Scientist: The surface this nanobody covers is a largely helical patch on a DUF433 domain-containing protein, with hydrophobic side chains, a histidine and a cluster of glutamates.

The target sequence is: MARRSCYAEAVEETMTDQSLLERITAQAEIMDGKPVVRGTRLTVPFLLGLLAHGATVDEILEEYEGLTREDIQACLLFASRSLEQTSFLPSVREAI

The starting nanobody is: QVQLQESGGGLVQAGGSLRLSCAASGSISRILTMGWYRQAPGKLRELVAAIPSHGNPNYADSVKGRFTISRDNAKNTVYLQMNSLKAEDTAVYYCNAVVPEDGELTRYWGQGTQVTVSS

The predicted pose of the binder on its target:
Amino acid sequence: MARRSCYAEAVEETMTDQSLLERITAQAEIMDGKPVVRGTRLTVPFLLGLLAHGATVDEILEEYEGLTREDIQACLLFASRSLEQTSFLPSVREAI
Amino acid sequence: QVQLQESGGGLVQAGGSLRLSCAASGSISRILTMGWYRQAPGKLRELVAAIPSHGNPNYADSVKGRFTISRDNAKNTVYLQMNSLKAEDTAVYYCNAVVPEDGELTRYWGQGTQVTVSS
């Protein structure tokens, strides 16, 4: 029987994906544990928010010296993987 | 810190036109999305139009084809050209800007300008 695609994809990562995800860290002492680009205080939500509001990758790299295109790619990949996890813990909205 | 100043509101007859302006000032290196919201008495504030720093503007369905948003990035100013005005366009119009500050996105609002459309 061929492997089920959803399960296989959730378990297996490419070497490129793993190297990108290593660029993102989360430590309680840094930005209240929010995911940041390694070596910075720039959070994944912040960088993705810049893109969402029309900033280009080139403009972001110009504004924040030391960032690379791979750091931005890592933010996107991290967010993608994080959304896969939220399907198991829906938010409670009715009581509030 | 960013300050937003609206201008161009007033009284106009139905079918007429107005042009709103909103200038941003203060310590900013870059403004991302700028836009216009409106609030009529007894109603919730609603989006009218928004324009990202790069990309296509977005409009509420109720104003498409009649209103045009544009921006002048050199002046940190956003404009709303309002044509074919209707009584239901009567509201206070608020300017809005999204600004990156200290690793966060901060949303700023102007004080609002009244637009009144008489029939």

How do they meet?

Colleague: All the structures and binding effects here are inferred by computation, not observed. Numbering is sequential along each chain rather than by an antibody scheme.

In the binder's CDR1 loop, Arg30 forms salt bridges with target Glu59 and Glu63, Leu32 rests against target Leu50 and His53, and Thr33 hydrogen-bonds to that histidine. In CDR2, Ser53 bonds to the target backbone and His54 to target Glu59. In CDR3, Val98, Pro100 and Leu105 together cover target Phe46, Gly49, Leu50 and His53. Each trial mutates the binder and is compared with the baseline, the best design so far.

Scientist: Weaker or stronger: the binder with Ser29→Asp/Pro52→Thr?

Colleague: Much weaker, by prediction. Ser29 originally grazes target Glu63, and Pro52 grazes target His53 and Gly54, but the variant has no reliable pose. Aspartate might repel the glutamate, or losing proline might loosen CDR2; this trial cannot separate the two.

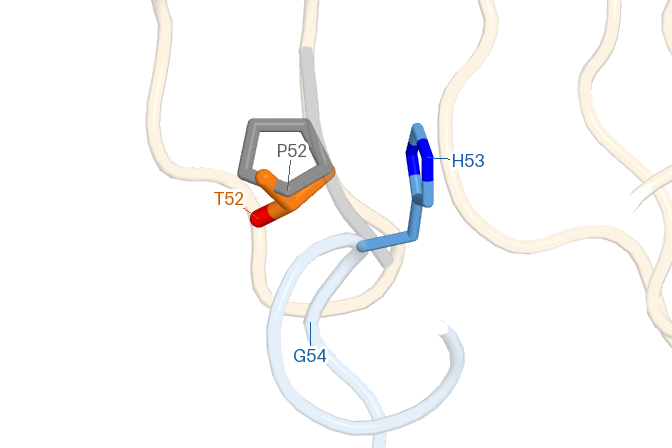
Binder Pro52→Thr is overlaid on the earlier pose near target His53 and Gly54, with the old side chain gray, the new one orange and target residues blue. Throughout, dashed lines are the polar contacts of just the one model drawn; the text follows the consensus of the predictions, so the two can differ.

Scientist: Rate Thr33→Ile/Gly103→Asn as positive, negative, or null for affinity.

Colleague: Strongly negative, the prediction says. Thr33 hydrogen-bonds to target His53 in the baseline, while Gly103 in CDR3 brushes target Phe46. The variant cannot be placed confidently. Isoleucine lacks threonine's hydroxyl, a plausible cost, though either mutation could be responsible.

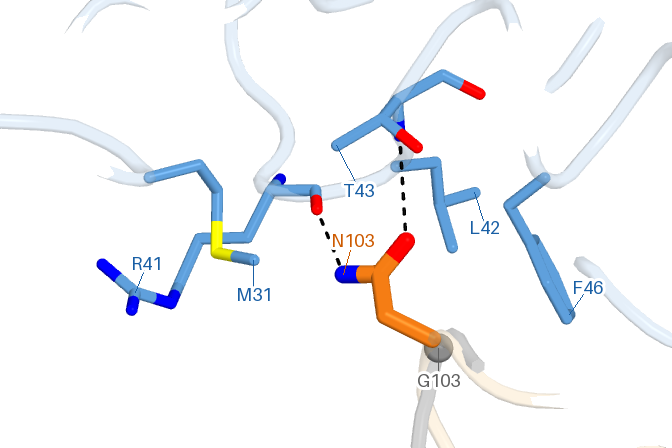
Binder Gly103→Asn is shown with target Met31, Arg41 and Phe46.

Scientist: What's Gly103→Pro/Leu105→Val likely to do to binding?

Colleague: It's predicted to diminish it greatly. Leu105 lies against target Phe46 and Gly49, with Gly103 at the edge of that phenylalanine, and no dependable pose survives the change. Valine may be too short, or proline may restrict the loop.

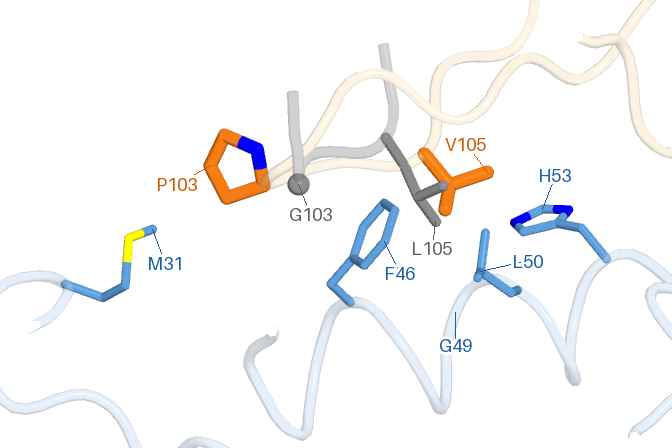
Binder Gly103→Pro/Leu105→Val is shown with target Met31, Phe46 and Gly49.

Scientist: Is the binder weaker or stronger with Ser29→Thr/Leu32→Ile?

Colleague: Far weaker, as modelled. Ser29's light touch on target Glu63 and Leu32's packing against target Leu50 and His53 give way to an uncertain placement. Both new residues branch next to the backbone, which may not suit CDR1.

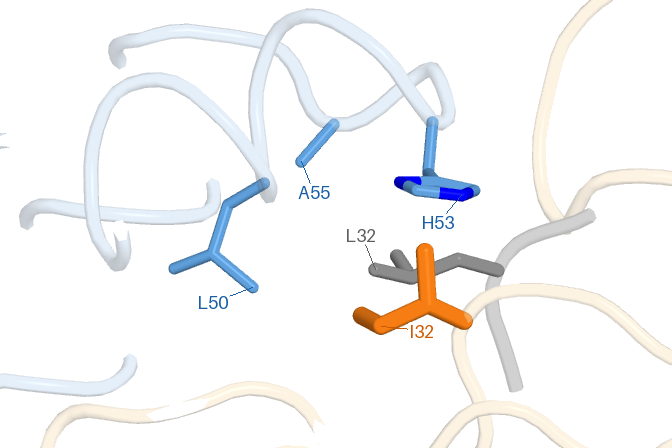
Binder Leu32→Ile is shown with target Leu50, His53 and Ala55.

Scientist: Positive, negative, or null for affinity: Thr33→Ile/Val98→Thr?

Colleague: Heavily negative, by computation. Both original residues press against target His53, and the variant finds no convincing pose. The pair removes a hydrogen-bonding hydroxyl and adds another at a nonpolar contact, so either change could upset the histidine's surroundings.

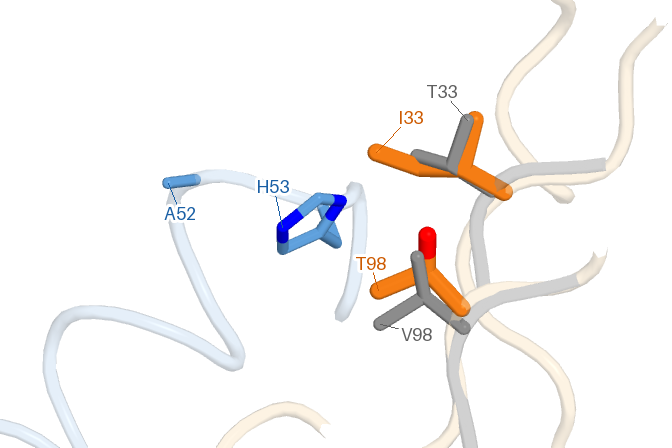
Binder Thr33→Ile/Val98→Thr is overlaid on the earlier pose near target Ala52 and His53.

Scientist: What is Leu32→Gly likely to do?

Colleague: Sharply diminish predicted binding. Glycine removes the whole side chain that meets target Leu50 and His53, and the pose becomes uncertain. Lost hydrophobic packing and a more flexible loop could both contribute. The starting design remains the baseline.

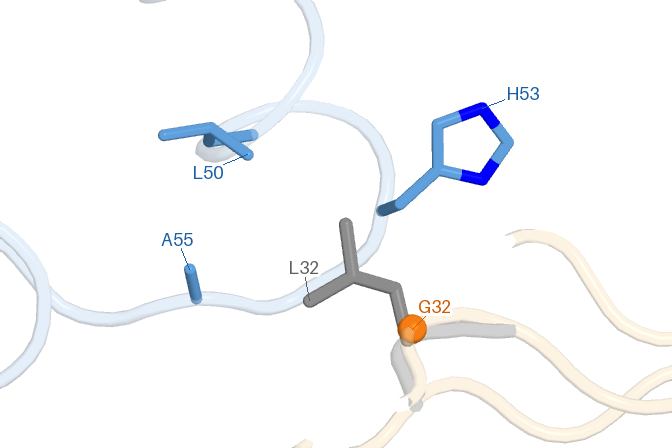
Binder Leu32→Gly is overlaid on the earlier pose near target Leu50, His53 and Ala55.

Scientist: Weaker or stronger with Ser53→Leu?

Colleague: Stronger, by prediction, so it enters the baseline. Leucine keeps the backbone-to-backbone hydrogen bond with target His53 and trades serine's other bonds, to the backbone of target His53 and Gly54, for packing against Gly54. Binder His54 loses contact with target Thr56. Glycine leaves the target backbone exposed, and covering it may be worth more than polar bonds that compete with water.

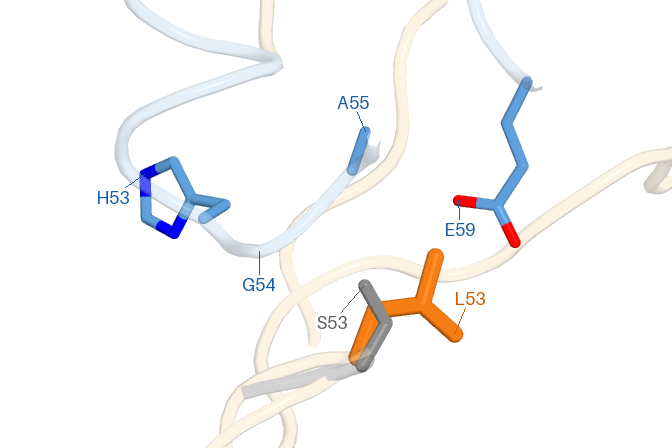
Binder Ser53→Leu is shown with target His53, Gly54, Ala55 and Glu59.

Scientist: How would you rate Ser29→Leu for affinity?

Colleague: Null, most likely, in the predictions, so it isn't kept. Serine only skims target Glu63, and leucine makes no lasting contact, suggesting this side chain contributes little.

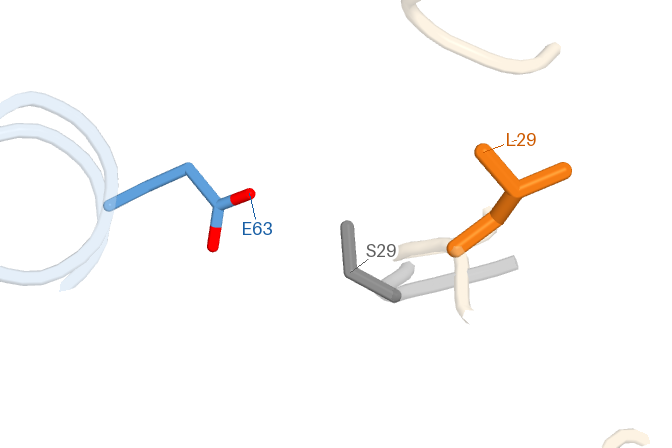
Binder Ser29→Leu is shown with target Glu63.

Scientist: What's Leu32→Ile likely to do on its own?

Colleague: Greatly diminish the modelled binding. Leucine fits against target Leu50 and His53, whereas isoleucine yields no trustworthy pose. The two are equal in size and similarly hydrophobic, so shape appears to matter. This mutation could also suffice to explain the earlier result with Ser29→Thr/Leu32→Ile.

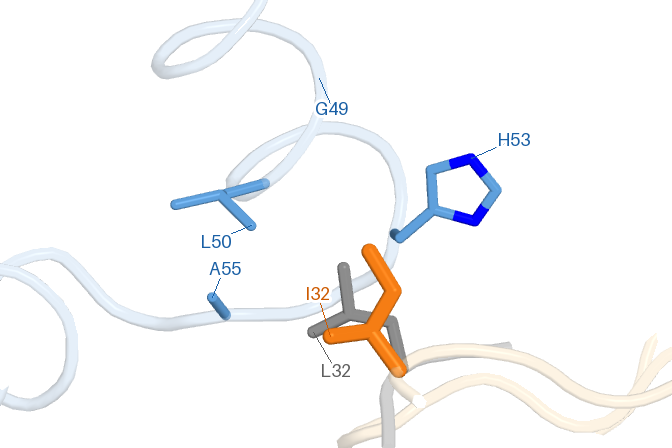
Binder Leu32→Ile is shown with target Gly49, Leu50, His53 and Ala55.

Scientist: Weaker or stronger: the binder with Ile28→Thr/Gly103→Val?

Colleague: Stronger, as computed, and both join the baseline. Position 28 in CDR1 goes from no stable contact to grazing target Glu63. Where Gly103 only brushes target Phe46, valine packs against target loop residues Met31 and Arg41, and binder Asp102 gains a salt bridge with that arginine. The wider CDR3 footprint is a plausible reason, but neither mutation is tested alone.

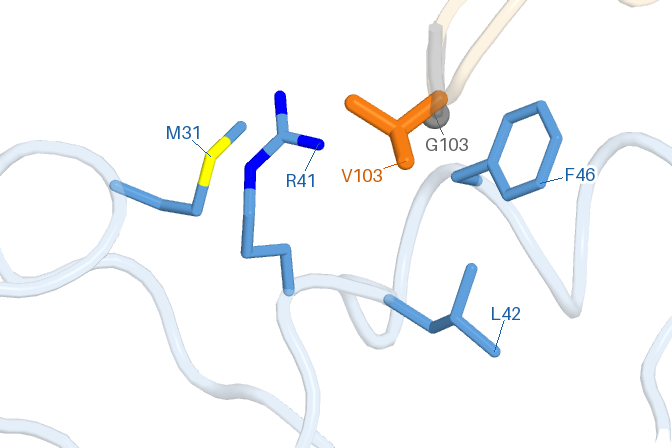
Binder Gly103→Val is shown with target Met31, Arg41, Leu42 and Phe46.

Scientist: Rate Arg30→Lys/Thr33→Leu as positive, negative, or null.

Colleague: Strongly negative for predicted affinity. In this baseline, Arg30 bridges target Glu59, Glu62 and Glu63, while lysine reaches only Glu59. Leu33 still contacts target His53 but loses threonine's hydrogen bond. Arginine's broad charged group can engage several carboxylates more readily than lysine's amine, though either loss could account for the drop.

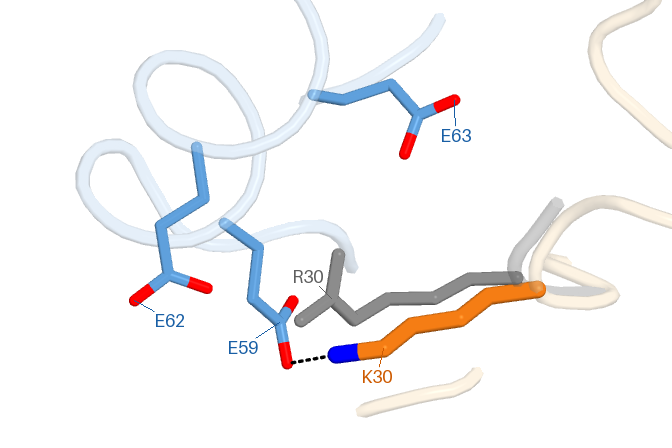
Binder Arg30→Lys is shown with target Glu59, Glu62 and Glu63.

Scientist: What's Thr28→Trp likely to do to binding?

Colleague: Likely nothing, according to the prediction, and Thr28 stays. Its faint contact with target Glu63 disappears, and tryptophan finds no steady partner. Extra bulk seems to offer little at this edge.

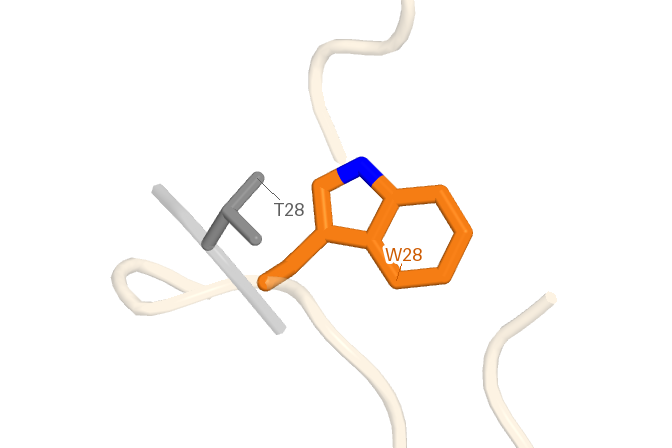
Binder Thr28→Trp is shown, with no target residue close enough to draw.

Scientist: Weaker or stronger with Pro52→Thr alone?

Colleague: Weaker, in the model. Either residue only grazes target His53 and Gly54, but binder Leu53 now loses its backbone bond and packing there, and binder Arg30 loses its bridge to target Glu63. Proline's ring may hold CDR2 in a shape that positions its neighbor.

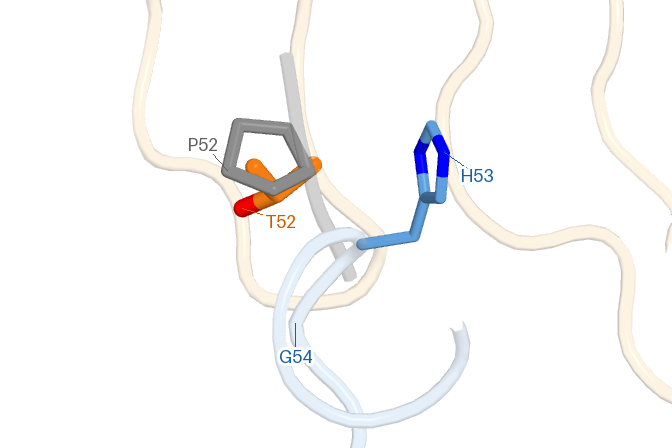
Binder Pro52→Thr is shown with target His53 and Gly54.

Scientist: Is Leu53→Asp positive, negative, or null for affinity?

Colleague: It's predicted to be very negative. Aspartate retains the backbone bond to target His53 and the contact with Gly54, but puts a negative charge near target Glu59. Binder Arg30 loses its bridges to target Glu62 and Glu63, although binder His54 gains packing against Glu59. Repulsion from the acidic patch is the probable cause.

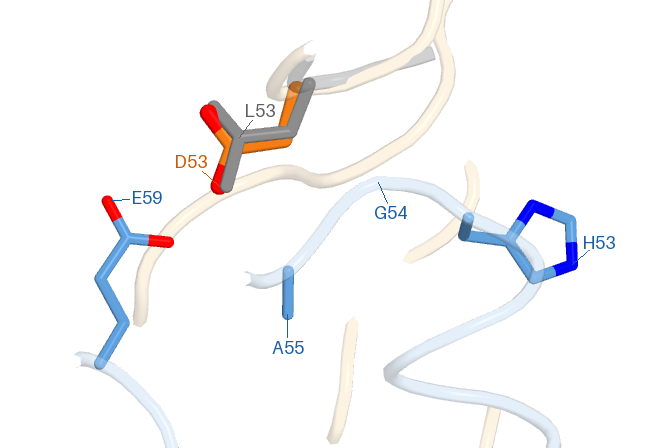
Binder Leu53→Asp is shown with target His53, Gly54, Ala55 and Glu59.

Scientist: What should Leu105→Gly do to binding?

Colleague: A large loss is expected. Without the side chain covering target Phe46 and Gly49, the binder has no well-defined placement. That suggests this hydrophobic contact anchors CDR3, although glycine could also loosen the loop.

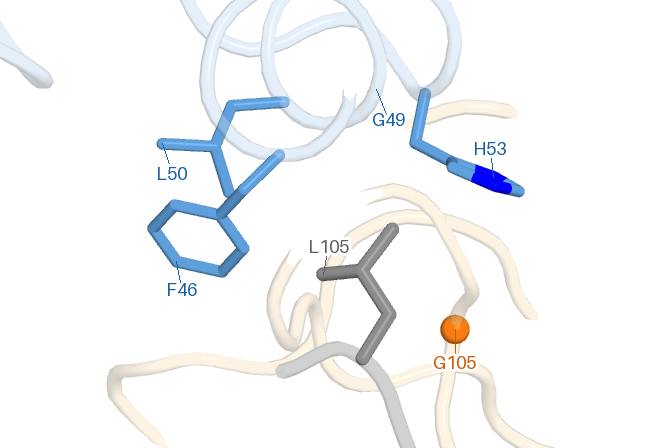
Binder Leu105→Gly is overlaid on the earlier pose near target Phe46, Gly49, Leu50 and His53.

Scientist: Weaker or stronger: the binder with Asp102→Asn?

Colleague: Neither, by prediction, so the baseline stands. Neutral asparagine gives up the salt bridge to target Arg41, and binder Val103 also loses touch with that arginine, while binder His54 gains contact with target Glu59. The bridge appears dispensable, perhaps because water solvates those charges nearly as well.

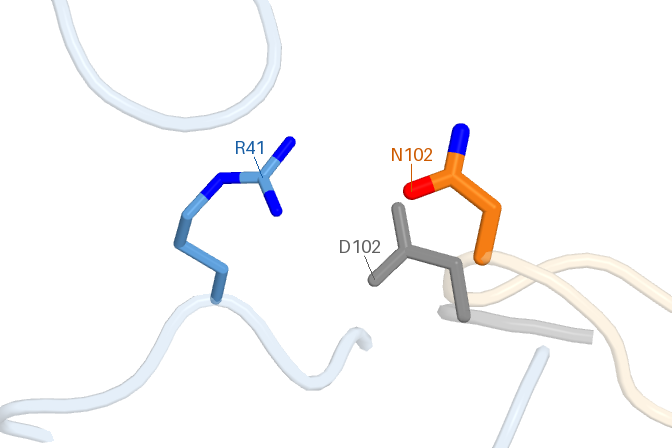
Binder Asp102→Asn is shown with target Arg41.

Scientist: Rate Leu105→Phe for affinity.

Colleague: Positive, as modelled, and it joins the baseline. Phenylalanine keeps leucine's contacts with target Phe46 and Gly49 and extends to target Leu50 and His53. Binder Leu32 loses contact with target Leu50, and binder Val103 with target Arg41. The broad aromatic ring seems to cover the helix well enough to outweigh those losses.

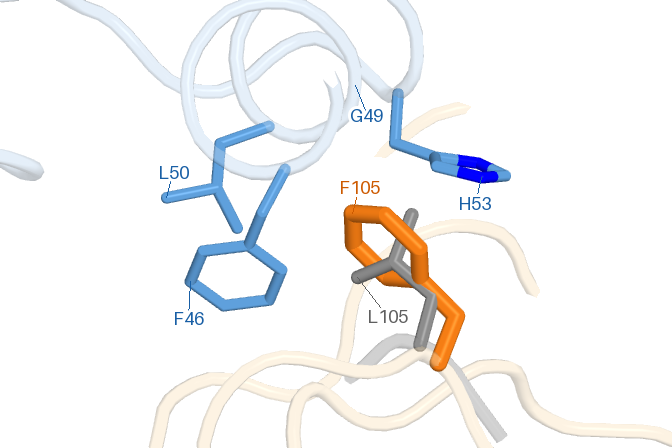
Binder Leu105→Phe is shown with target Phe46, Gly49, Leu50 and His53.

Scientist: What's Asp102→Glu likely to do to binding?

Colleague: Diminish it, the prediction says. Despite keeping the charge, glutamate loses the bridge to target Arg41 and merely brushes target Phe46 and Tyr64. Asparagine loses that bridge without penalty, so the contacts don't fully explain this. The longer charged side chain may sit poorly beside the aromatic rings.

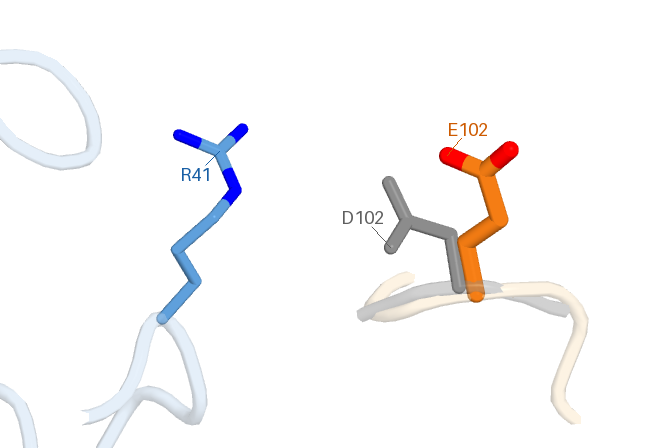
Binder Asp102→Glu is shown with target Arg41.

Scientist: Weaker or stronger with Arg30→His/Leu32→His?

Colleague: Much weaker, by computation. The baseline has Arg30 bridging the target's glutamates and Leu32 against target His53; the variant has no credible pose. Histidine is shorter than arginine and mostly uncharged, and it is more polar than leucine, so either replacement could hurt.

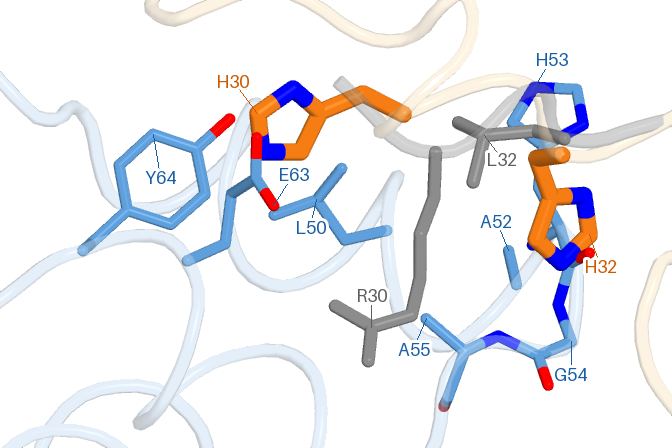
Binder Arg30→His/Leu32→His is overlaid on the earlier pose near target Leu50, His53 and Glu63.

Scientist: Which design comes out best overall?

Colleague: The one carrying Ile28→Thr/Ser53→Leu/Gly103→Val/Leu105→Phe. It is predicted to bind far better than the start, with a confidently modelled interface.

Its sequence is: QVQLQESGGGLVQAGGSLRLSCAASGSTSRILTMGWYRQAPGKLRELVAAIPLHGNPNYADSVKGRFTISRDNAKNTVYLQMNSLKAEDTAVYYCNAVVPEDVEFTRYWGQGTQVTVSS

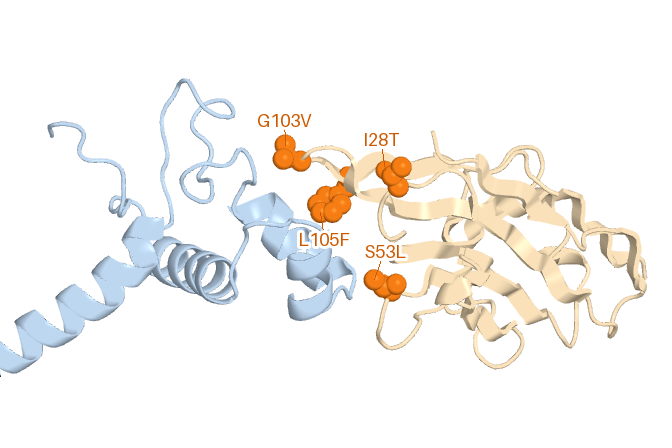
The final complex shows the target in pale blue and the binder in pale orange, with side chains that differ from the start as orange spheres.

Scientist: So what does this target want from a binder?

Colleague: The predictions favor surrounding target His53 with binder Leu32, Val98 and a hydrogen-bonding Thr33, and meeting target Glu59, Glu62 and Glu63 with arginine at binder position 30. They favor a large hydrophobic side chain at binder position 105, with phenylalanine the best tried, joining Pro100 over target Phe46 and Leu50.

In CDR2, they favor proline at 52 and nonpolar leucine at 53, which covers target Gly54 and Ala55, while binder His54 hydrogen-bonds to target Glu59. Binder Val103, favored together with Thr28, ends up against target Met31, Leu42 and Phe46.

On the binder, the predictions argue against glycine at 32 or 105, negative charge at 53, and even the seemingly conservative isoleucine at 32 or glutamate at 102. Replacing Arg30 or Thr33 also looks risky, though that evidence comes only from paired mutations. Added bulk at 28 or 29 brings no predicted gain.